Design review of a minibinder against an iron-containing redox enzyme family protein

This site on an iron-containing redox enzyme family protein from Archangiaceae presents a mixed chemical surface. Leucines, alanines and a phenylalanine lie beside charged side chains and a loop with accessible backbone groups. A binder has to cover nonpolar surface without stripping water from polar groups that it cannot then pair. The candidate here is a helical minibinder of 94 residues. All structures and effects on binding are computed from a model's assessment of the interface, and none is measured.

Target sequence: MMERPTDSELMKACVARMGSRLEPAEESALRHWWAREHGHRSAFAHTLLALPESQWAAAVLQHPAARHPWYGRLAHEVSVREYAAFLLENAAYPSFLPLVRRTLDLPLTDTARAAIVRNIEDEQVPVPHADLMRRLFLAVKAKASPELPLATYPSLVDRCLVLYYGYYLEPWNLIGSLFATEAIAHYRLEHMGKGLERLGFAAADMEFISVHLACDDDHARDWGDNVIEESVRRDPRVRVTIAEGIAAALETSAHYFDDLCLRATRPDFSFEVHP

Starting binder sequence: MTEDDREMLEEILEEAKELKDNLTPSNKQKLVQFALLAMMELGAREIFRTDERKMRLMPKFFLLYVIAVKSKDLDEIKEAAQDAIEAIEEILDE

Modelled complex:
């Protein structure tokens, strides 16, 4: 079959099959997409593979996504309207819970499984963390205009397809992507909080920030020490796949943050960029 | 599903139909914003993240967002909106 789906068509297939399996042709198309976009193994994946897994958290913190200039703009420059748009655009990020639950299908050690289960349980306390994000957004939106400056983000579609590739085809890739997300969260959360304080929001409006800062270091340590290191020790063959998942998640996040910076400096810029 | 969940879905359904029926090139940004708002409301509620059938709503609104942003074909955008509408109607009709 000579099928060359657009990213939208591929995304539609991934959405349509959520909770089940891709059809063989859809699976082939997603695998072909991955080979095209990530088949030229990234420099960062090579960097990780040259290091022991115990050093991967430190290496991730050196990636451009970890301390991206967007976070400085969020803390010091963006308006409440731009902040609301940023929060709302983050709703496009695939739901954490189904992704993490998918990793439980892997042949995990008891230690790794327990760490993942703790992460799921922590996501529900004191209330589901997606509800904390919704509450934060509503507080910020109440001080913003009704129309938000939302933009097209081809980089966000790429970011989501990386996660769907892991979800459907390569859950060890997904392990790496989730680790990367947790490992860089502290700097992001601190700068989000600074921005909210600058914009006049009270501590009561910022429960999403404070709850996540209270547990984010523990989560990153669990993914690194108890999931990745444990899993590679048991089966070294997963090492490459995990490293590729880390690199893809960071690269697509950095590209997304680049696009956010471009919008902030060029209000007439169109983010509808065709690959 | 709670009565609050049902009310939220009914509100999303009504707005999706209105935006689909009134879609023009100049107002498709409203549909983009709506799709993301719907995702945020669904994501805040556990049943739409965990129930095997209802968890499929969120991806439909993500797809609507992506298509509304990337496509210049209004019929393609309306089709994506209609797919989301039908999914909500199936849940409400249980």
């Amino acid at each position: 079959m000579m099928e060359r789906p657009t990213d939208s068509e591929l995304m539609k297939a991934c959405v349509a099959r959520m909770g089940s399996r891709l059809e063989p042709a859809e699976e082939s198309a997603l695998r072909h997409w991955w080979a095209r976009e990530h088949g030229h193994r990234s420099a960062f994946a090579h960097t990780l593979l040259a290091l022991p897994e115990s050093q991967w958290a430190a290496a991730v913190l050196q990636h451009p996504a970890a301390r991206h200039p967007w976070y400085g703009r969020l803390a010091h420059e963006v308006s409440v309207r731009e902040y609301a748009a940023f929060l709302l655009e983050n709703a496009a990020y695939p739901s954490f819970l189904p992704l993490v639950r998918r990793t439980l299908d892997l042949p995990l050690t008891d230690t790794a499984r327990a760490a993942i289960v703790r992460n799921i349980e922590d996501e529900q306390v004191p209330v589901p963390h997606a509800d904390l994000m919704r509450r934060l957004f509503l507080a910020v939106k109440a001080k913003a205009s009704p129309e938000l400056p939302l933009a097209t983000y081809p980089s966000l579609v790429d970011r989501c397809l990386v996660l769907y590739y892991g979800y459907y085809l390569e859950p060890w890739n997904l392990i790496g992507s989730l680790f990367a997300t947790e490992a860089i969260a502290h700097y992001r959360l601190e700068h989000m909080g600074k921005g909210l304080e600058r914009l006049g929001f009270a501590a009561a409006d910022m429960e999403f920030i404070s709850v996540h800062l209270a547990c984010d270091d523990d989560h990153a340590r669990d993914w690194g020490d108890n999931v990745i290191e444990e899993s590679v020790r048991r089966d070294p063959r997963v090492r490459v796949t995990i490293a590729e998942g880390i690199a893809a998640a960071l690269e697509t996040s950095a590209h997304y943050f680049d696009d956010l910076c471009l919008r902030a400096t060029r209000p007439d810029f169109s983010f509808e960029v065709h690959p | 599903m709670t009565e609050d969940d049902r009310e939220m879905l009914e509100e999303i359904l009504e707005e999706a139909k209105e935006l689909k029926d009134n879609l023009t090139p100049s107002n498709k940004q409203k549909l983009v914003q709506f799709a993301l708002l719907a995702m945020m409301e669904l994501g805040a509620r556990e049943i739409f993240r965990t129930d095997e059938r209802k968890m499929r709503l969120m991806p439909k609104f993500f797809l609507l967002y992506v298509i509304a942003v990337k496509s210049k074909d209004l019929d393609e955008i309306k089709e994506a909106a209609q797919d989301a509408i039908e999914a909500i109607e199936e849940i409400l009709d249980e």

The starting binder meets the target mainly through its second and fourth helices. On helix 2, L36, L37, M39 and M40 cover a patch that includes target L88, A91, A92 and F137, while Q33 hydrogen bonds to the backbone of target P146 and L148. Helix 4 reaches target M11, K12, V15, A92 and T152. Each mutant is made from and compared with the reference, meaning the best design so far, which at first is the starting binder.

L37Y puts an aromatic ring on helix 2, where the leucine rests against target L88 and F137. The result is a predicted gain, and this mutant becomes the reference. The tyrosine lies against target F137 and L138, and binder L36 gives up its contact with target E89. The broader ring probably covers the surface around F137 better than leucine does.

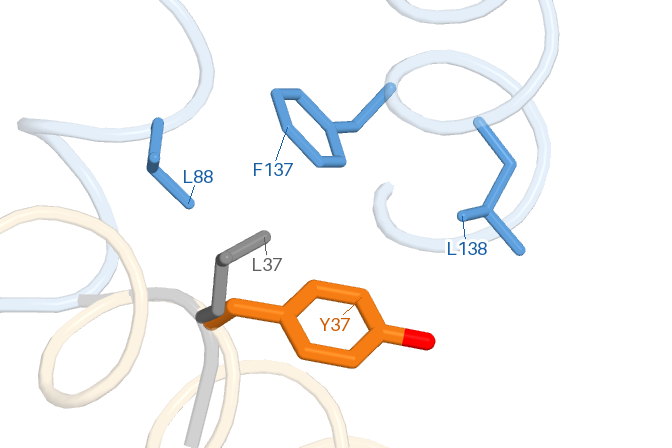
L37Y beside target L88, F137 and L138, with the old side chain in gray, the new one in orange and target residues in blue. Throughout, dashed lines are the polar contacts of just the one model drawn; the description keeps to bonds found in a majority of the models.

L36A shortens the neighboring leucine, which touches target L88 and L150. It is expected to reduce affinity sharply, so the reference stands. Alanine still reaches L88 but not L150, and binder M39 loses contact with target A91. The leucine seems to span the space between a target helix and loop, which a methyl group is too short to do.

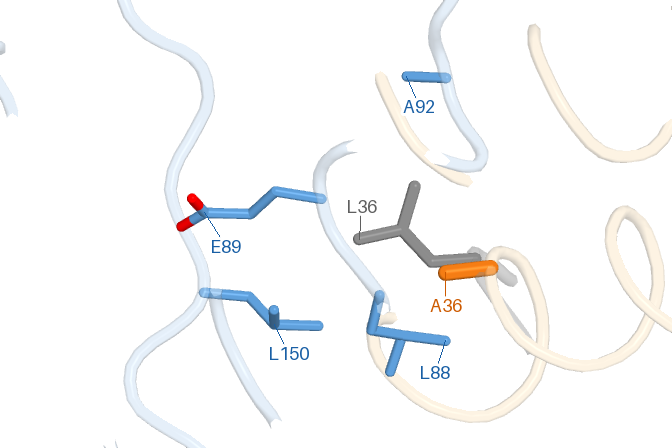
L36A with target L88, E89, A92 and L150.

L36Q replaces the same leucine, between target L88 and L150, with a polar side chain of similar size. By the model, this mutant is much less likely to bind, and it is set aside. It cannot be placed reliably on the target, so its contacts are unknown. Taken with the alanine result, this suggests that position 36 needs both bulk and nonpolar character.

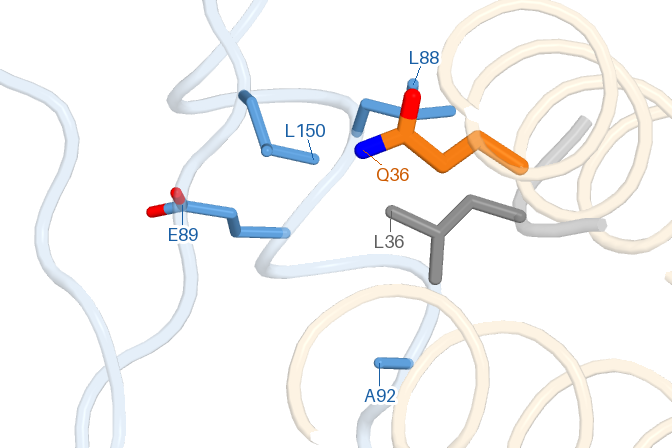
L36Q among target L88, E89, A92 and L150.

E41Q removes the charge from a helix 2 glutamate that lies against target R134 and forms a salt bridge with it. A predicted loss follows, and E41 stays. The glutamine only grazes the arginine. Because the two side chains are nearly the same shape, the negative charge is probably what holds this pair together.

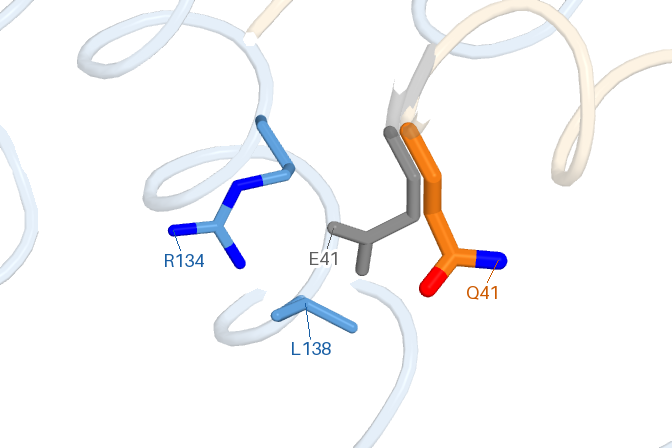
E41Q with target R134 and L138.

P59I exchanges a helix 4 proline, in contact with target V15 and A16, for isoleucine. Predicted binding is essentially unchanged, and the mutation is not carried forward. Isoleucine touches target V15 and M18. Elsewhere, binder K30 gains a salt bridge to target E147 and binder L63 reaches target V15 and A16, but binder L36 loses target L150. These changes may simply offset one another.

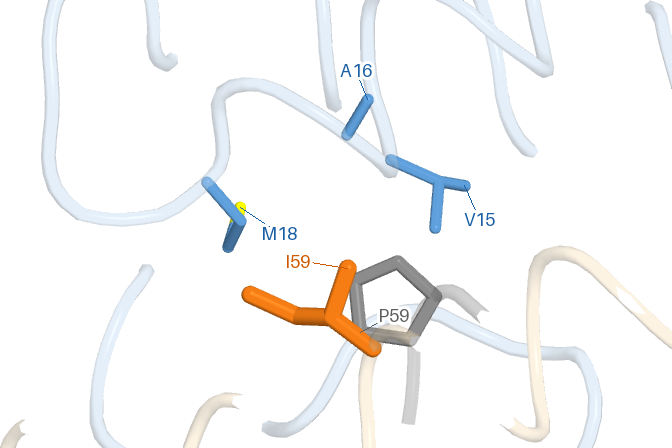
P59I near target V15, A16 and M18.

F62S puts a small polar residue on helix 4 in place of a ring that contacts target M11, K12 and V15. This is expected to enhance affinity, and L37Y/F62S becomes the reference. Serine keeps only the V15 contact, and binder P59 loses its own contact with that valine. However, binder Y65 now meets target A92, binder V66 meets target M11, and binder E76 forms a salt bridge with target K12. Removing the ring may let the surrounding residues settle more favorably, so the benefit need not come from serine's hydroxyl.

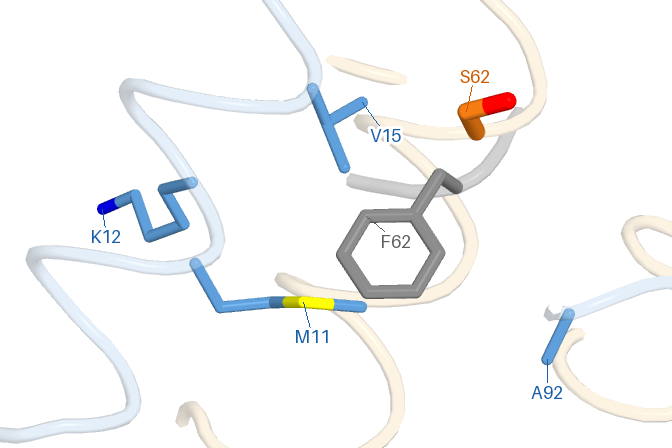
F62S with target M11, K12, V15 and A92.

M40Q introduces an amide on helix 2, where methionine sits among target L88, A91, R134 and F137. The predicted loss is large, and the methionine is retained. The model finds no dependable arrangement for the complex. A likely reason is that glutamine would have to shed water to enter this mostly nonpolar pocket, with few hydrogen bonds available in return.

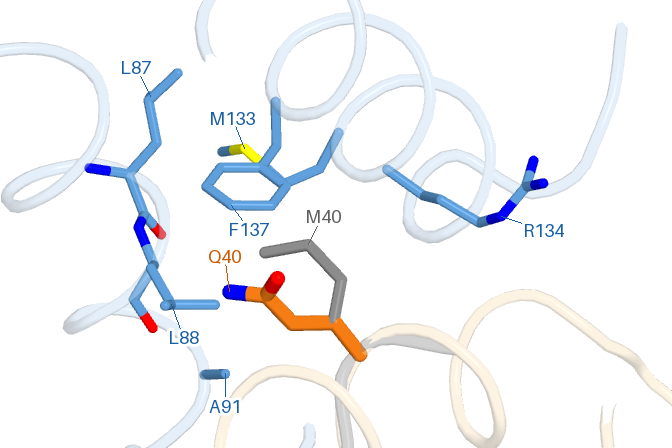
M40Q laid onto the earlier design's pose, with target L87, L88, A91, M133, R134 and F137.

L63F enlarges a helix 4 leucine that rests on target K12. The model rates this mutant far less likely to bind, leaving the reference unchanged. Phenylalanine still touches K12, but that lysine loses both its contact with binder I67 and its salt bridge with binder E76. Binder K70 also parts from target S8. The rigid ring appears to keep its own contact at the expense of its neighbors.

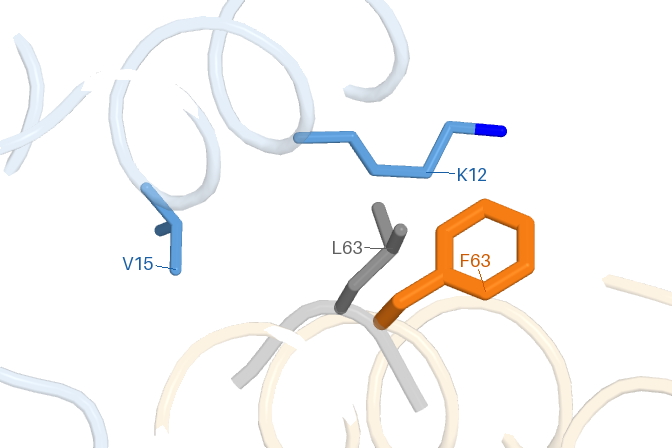
L63F beside target K12 and V15.

M58F changes a helix 4 methionine that has no consistent contact with the target. Affinity is expected to fall steeply, and the mutation is dropped. No trustworthy bound structure emerges, so contacts do not explain the result. One possibility is that the ring disturbs the packing of the binder's own helices.

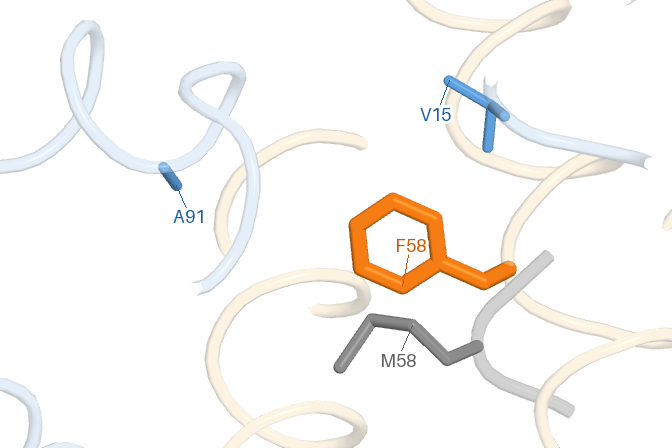
M58F with target V15 and A91.

M40L offers a branched nonpolar side chain to the pocket that methionine occupies between target L88, A91, R134 and F137. It brings a large predicted loss and is not kept. As with glutamine, the binder's placement is uncertain. Hydrophobicity alone therefore seems insufficient, and the pocket may require methionine's long, flexible, unbranched shape as well.

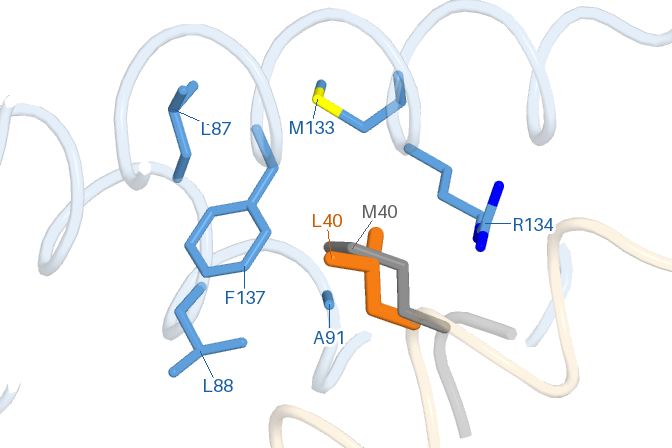
M40L among target L87, L88, A91, M133, R134 and F137.

Q29H places an imidazole on helix 2, where the glutamine only brushes target L150 in the reference. This mutant is much less likely to bind, by the model, and Q29 remains. The histidine lies against target F271, near the end of the chain. That contact might favor a poorer arrangement, but it does not by itself account for so large an effect.

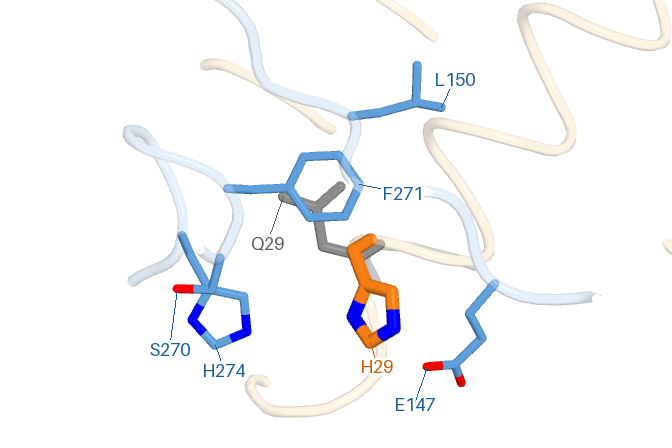
Q29H with target E147, L150, S270, F271 and H274.

A44E adds length and negative charge at the end of helix 2, where alanine sits against target D131 and R134. The mutation is expected to reduce affinity greatly and is discarded. The model cannot settle on how this mutant docks. Although glutamate could in principle pair with R134, it probably lacks room here and may also be repelled by D131.

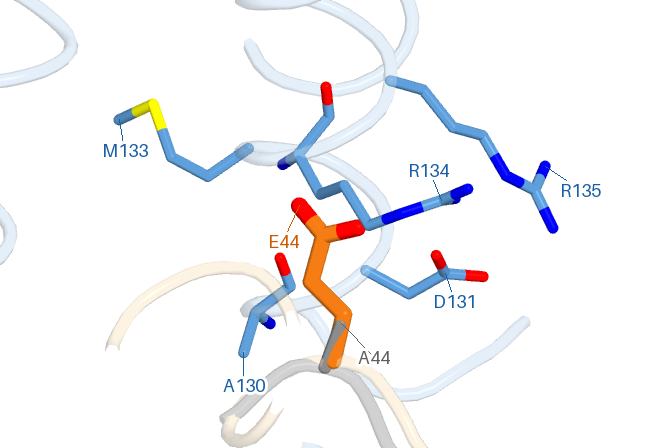
A44E laid onto the earlier design's pose, with target A130, D131, M133, R134 and R135.

Y37L restores the original leucine in place of the tyrosine touching target F137, while leaving S62 in place. The outcome is a large predicted loss, so the tyrosine stays. With F62S as its only mutation, the binder has no well-defined position on the target. This supports the value of the ring at position 37 and suggests that the benefit of S62 may depend on it.

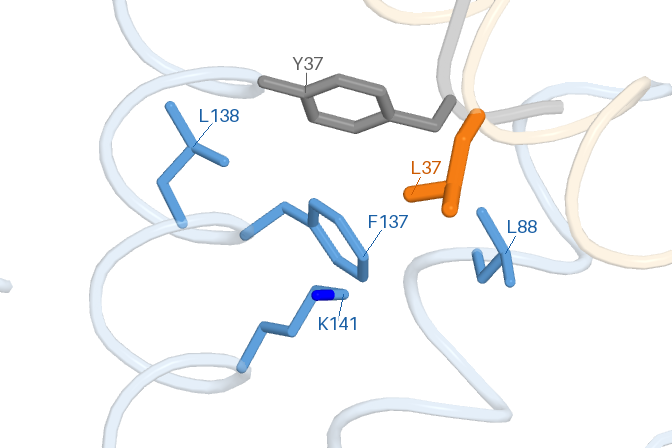
Y37L with target L88, F137, L138 and K141.

L63V shortens the helix 4 leucine that lies on target K12. Modelled binding is much weaker, and the reference holds. Valine still touches K12 and no other contact change appears, so the contacts leave this result unexplained. Its shorter reach or lower preference for helices could contribute.

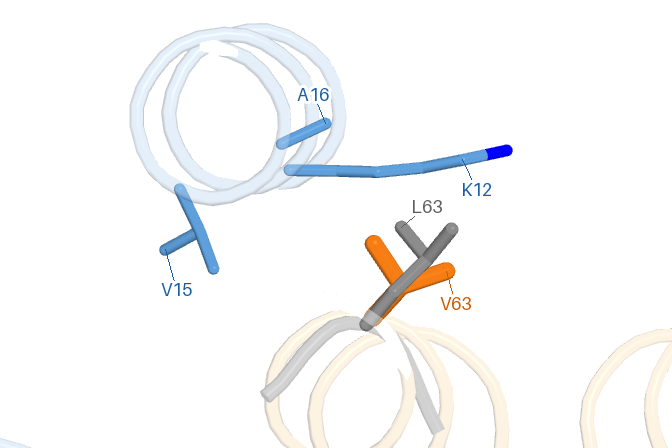
L63V near target K12, V15 and A16.

E76A removes the helix 5 carboxylate that forms a salt bridge with target K12. A large loss is predicted, and E76 is retained. Alanine makes only a glancing contact with target S8, and binder V66 loses K12. New contacts from binder R49 to target P128 and from binder K70 to target V157 apparently do not compensate. The salt bridge probably helps to position this side of the binder.

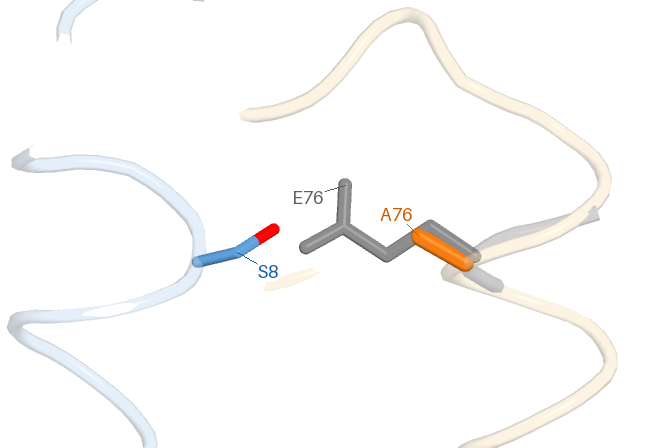
E76A with target S8, the old binder laid onto the new pose.

L63Y substitutes a phenol ring for the leucine against target K12. It is expected to reduce affinity, though less severely than phenylalanine or valine, and it is not adopted. Tyrosine keeps the K12 contact, while binder P59 gains target V15 and binder V66 shifts from target K12 to S8. Binder I67 loses K12 and binder K70 loses S8. The E76 salt bridge survives, which may explain why tyrosine fares better than phenylalanine, although valine shows that keeping it is not enough. All three substitutions point to a preference for leucine's particular size and shape.

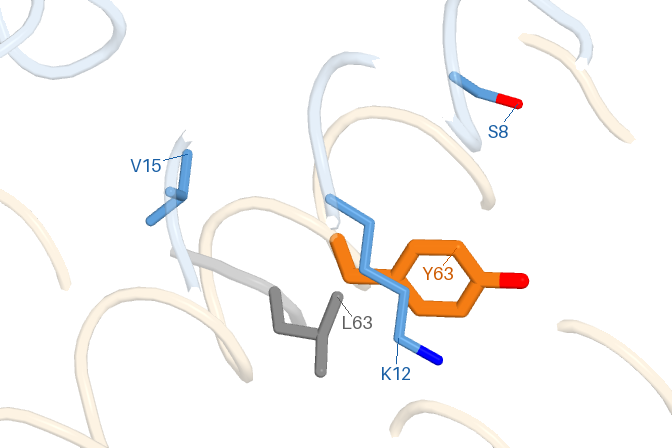
L63Y beside target S8, K12 and V15.

The best design overall is L37Y/F62S, which by the model is far more likely to bind than the starting binder.

Final binder sequence: MTEDDREMLEEILEEAKELKDNLTPSNKQKLVQFALYAMMELGAREIFRTDERKMRLMPKFSLLYVIAVKSKDLDEIKEAAQDAIEAIEEILDE

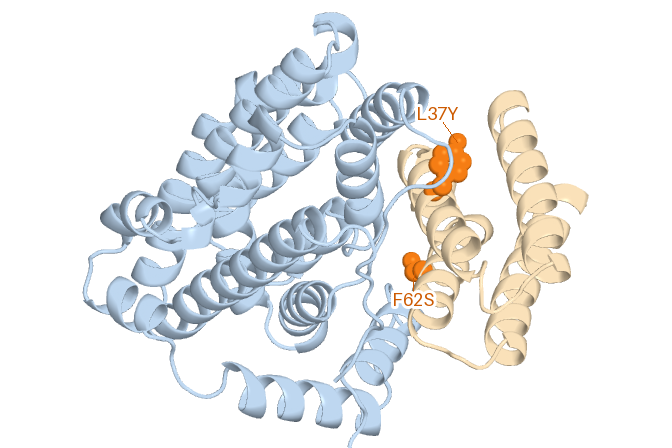
The whole final complex, with the target in pale blue, the binder in pale orange and the side chains changed by L37Y/F62S as orange spheres.

The predictions favor a binder whose second helix closely fits the nonpolar patch on this target. That means leucine at binder position 36 to span target L88 and L150, tyrosine at 37 against target F137, and methionine at 40 between target L88, A91, R134 and F137. At the edge of the patch, they favor a negative charge at 41 to pair with target R134 and a small residue at 44 beside target D131. Around target K12 and V15, they prefer serine to phenylalanine at binder position 62, with leucine at 63 and glutamate at 76 engaging the lysine. The final model also has binder Q33 bonded to the target loop backbone, K30 paired with target E147 and Y65 hydrogen bonded to target T152, although no mutant tests these positions.

The changes to avoid, by these predictions, are polar residues at binder positions 36 and 40, a shortened side chain at 36, loss of the charge at 41 or 76, a long acidic side chain at 44, and aromatic rings at 63. Even swaps that preserve hydrophobic character, such as Y37L, M40L and L63V, are strongly disfavored. Binder Q29 and M58 also call for caution, since the one replacement tried at each brings a large predicted loss despite their having little contact with the target.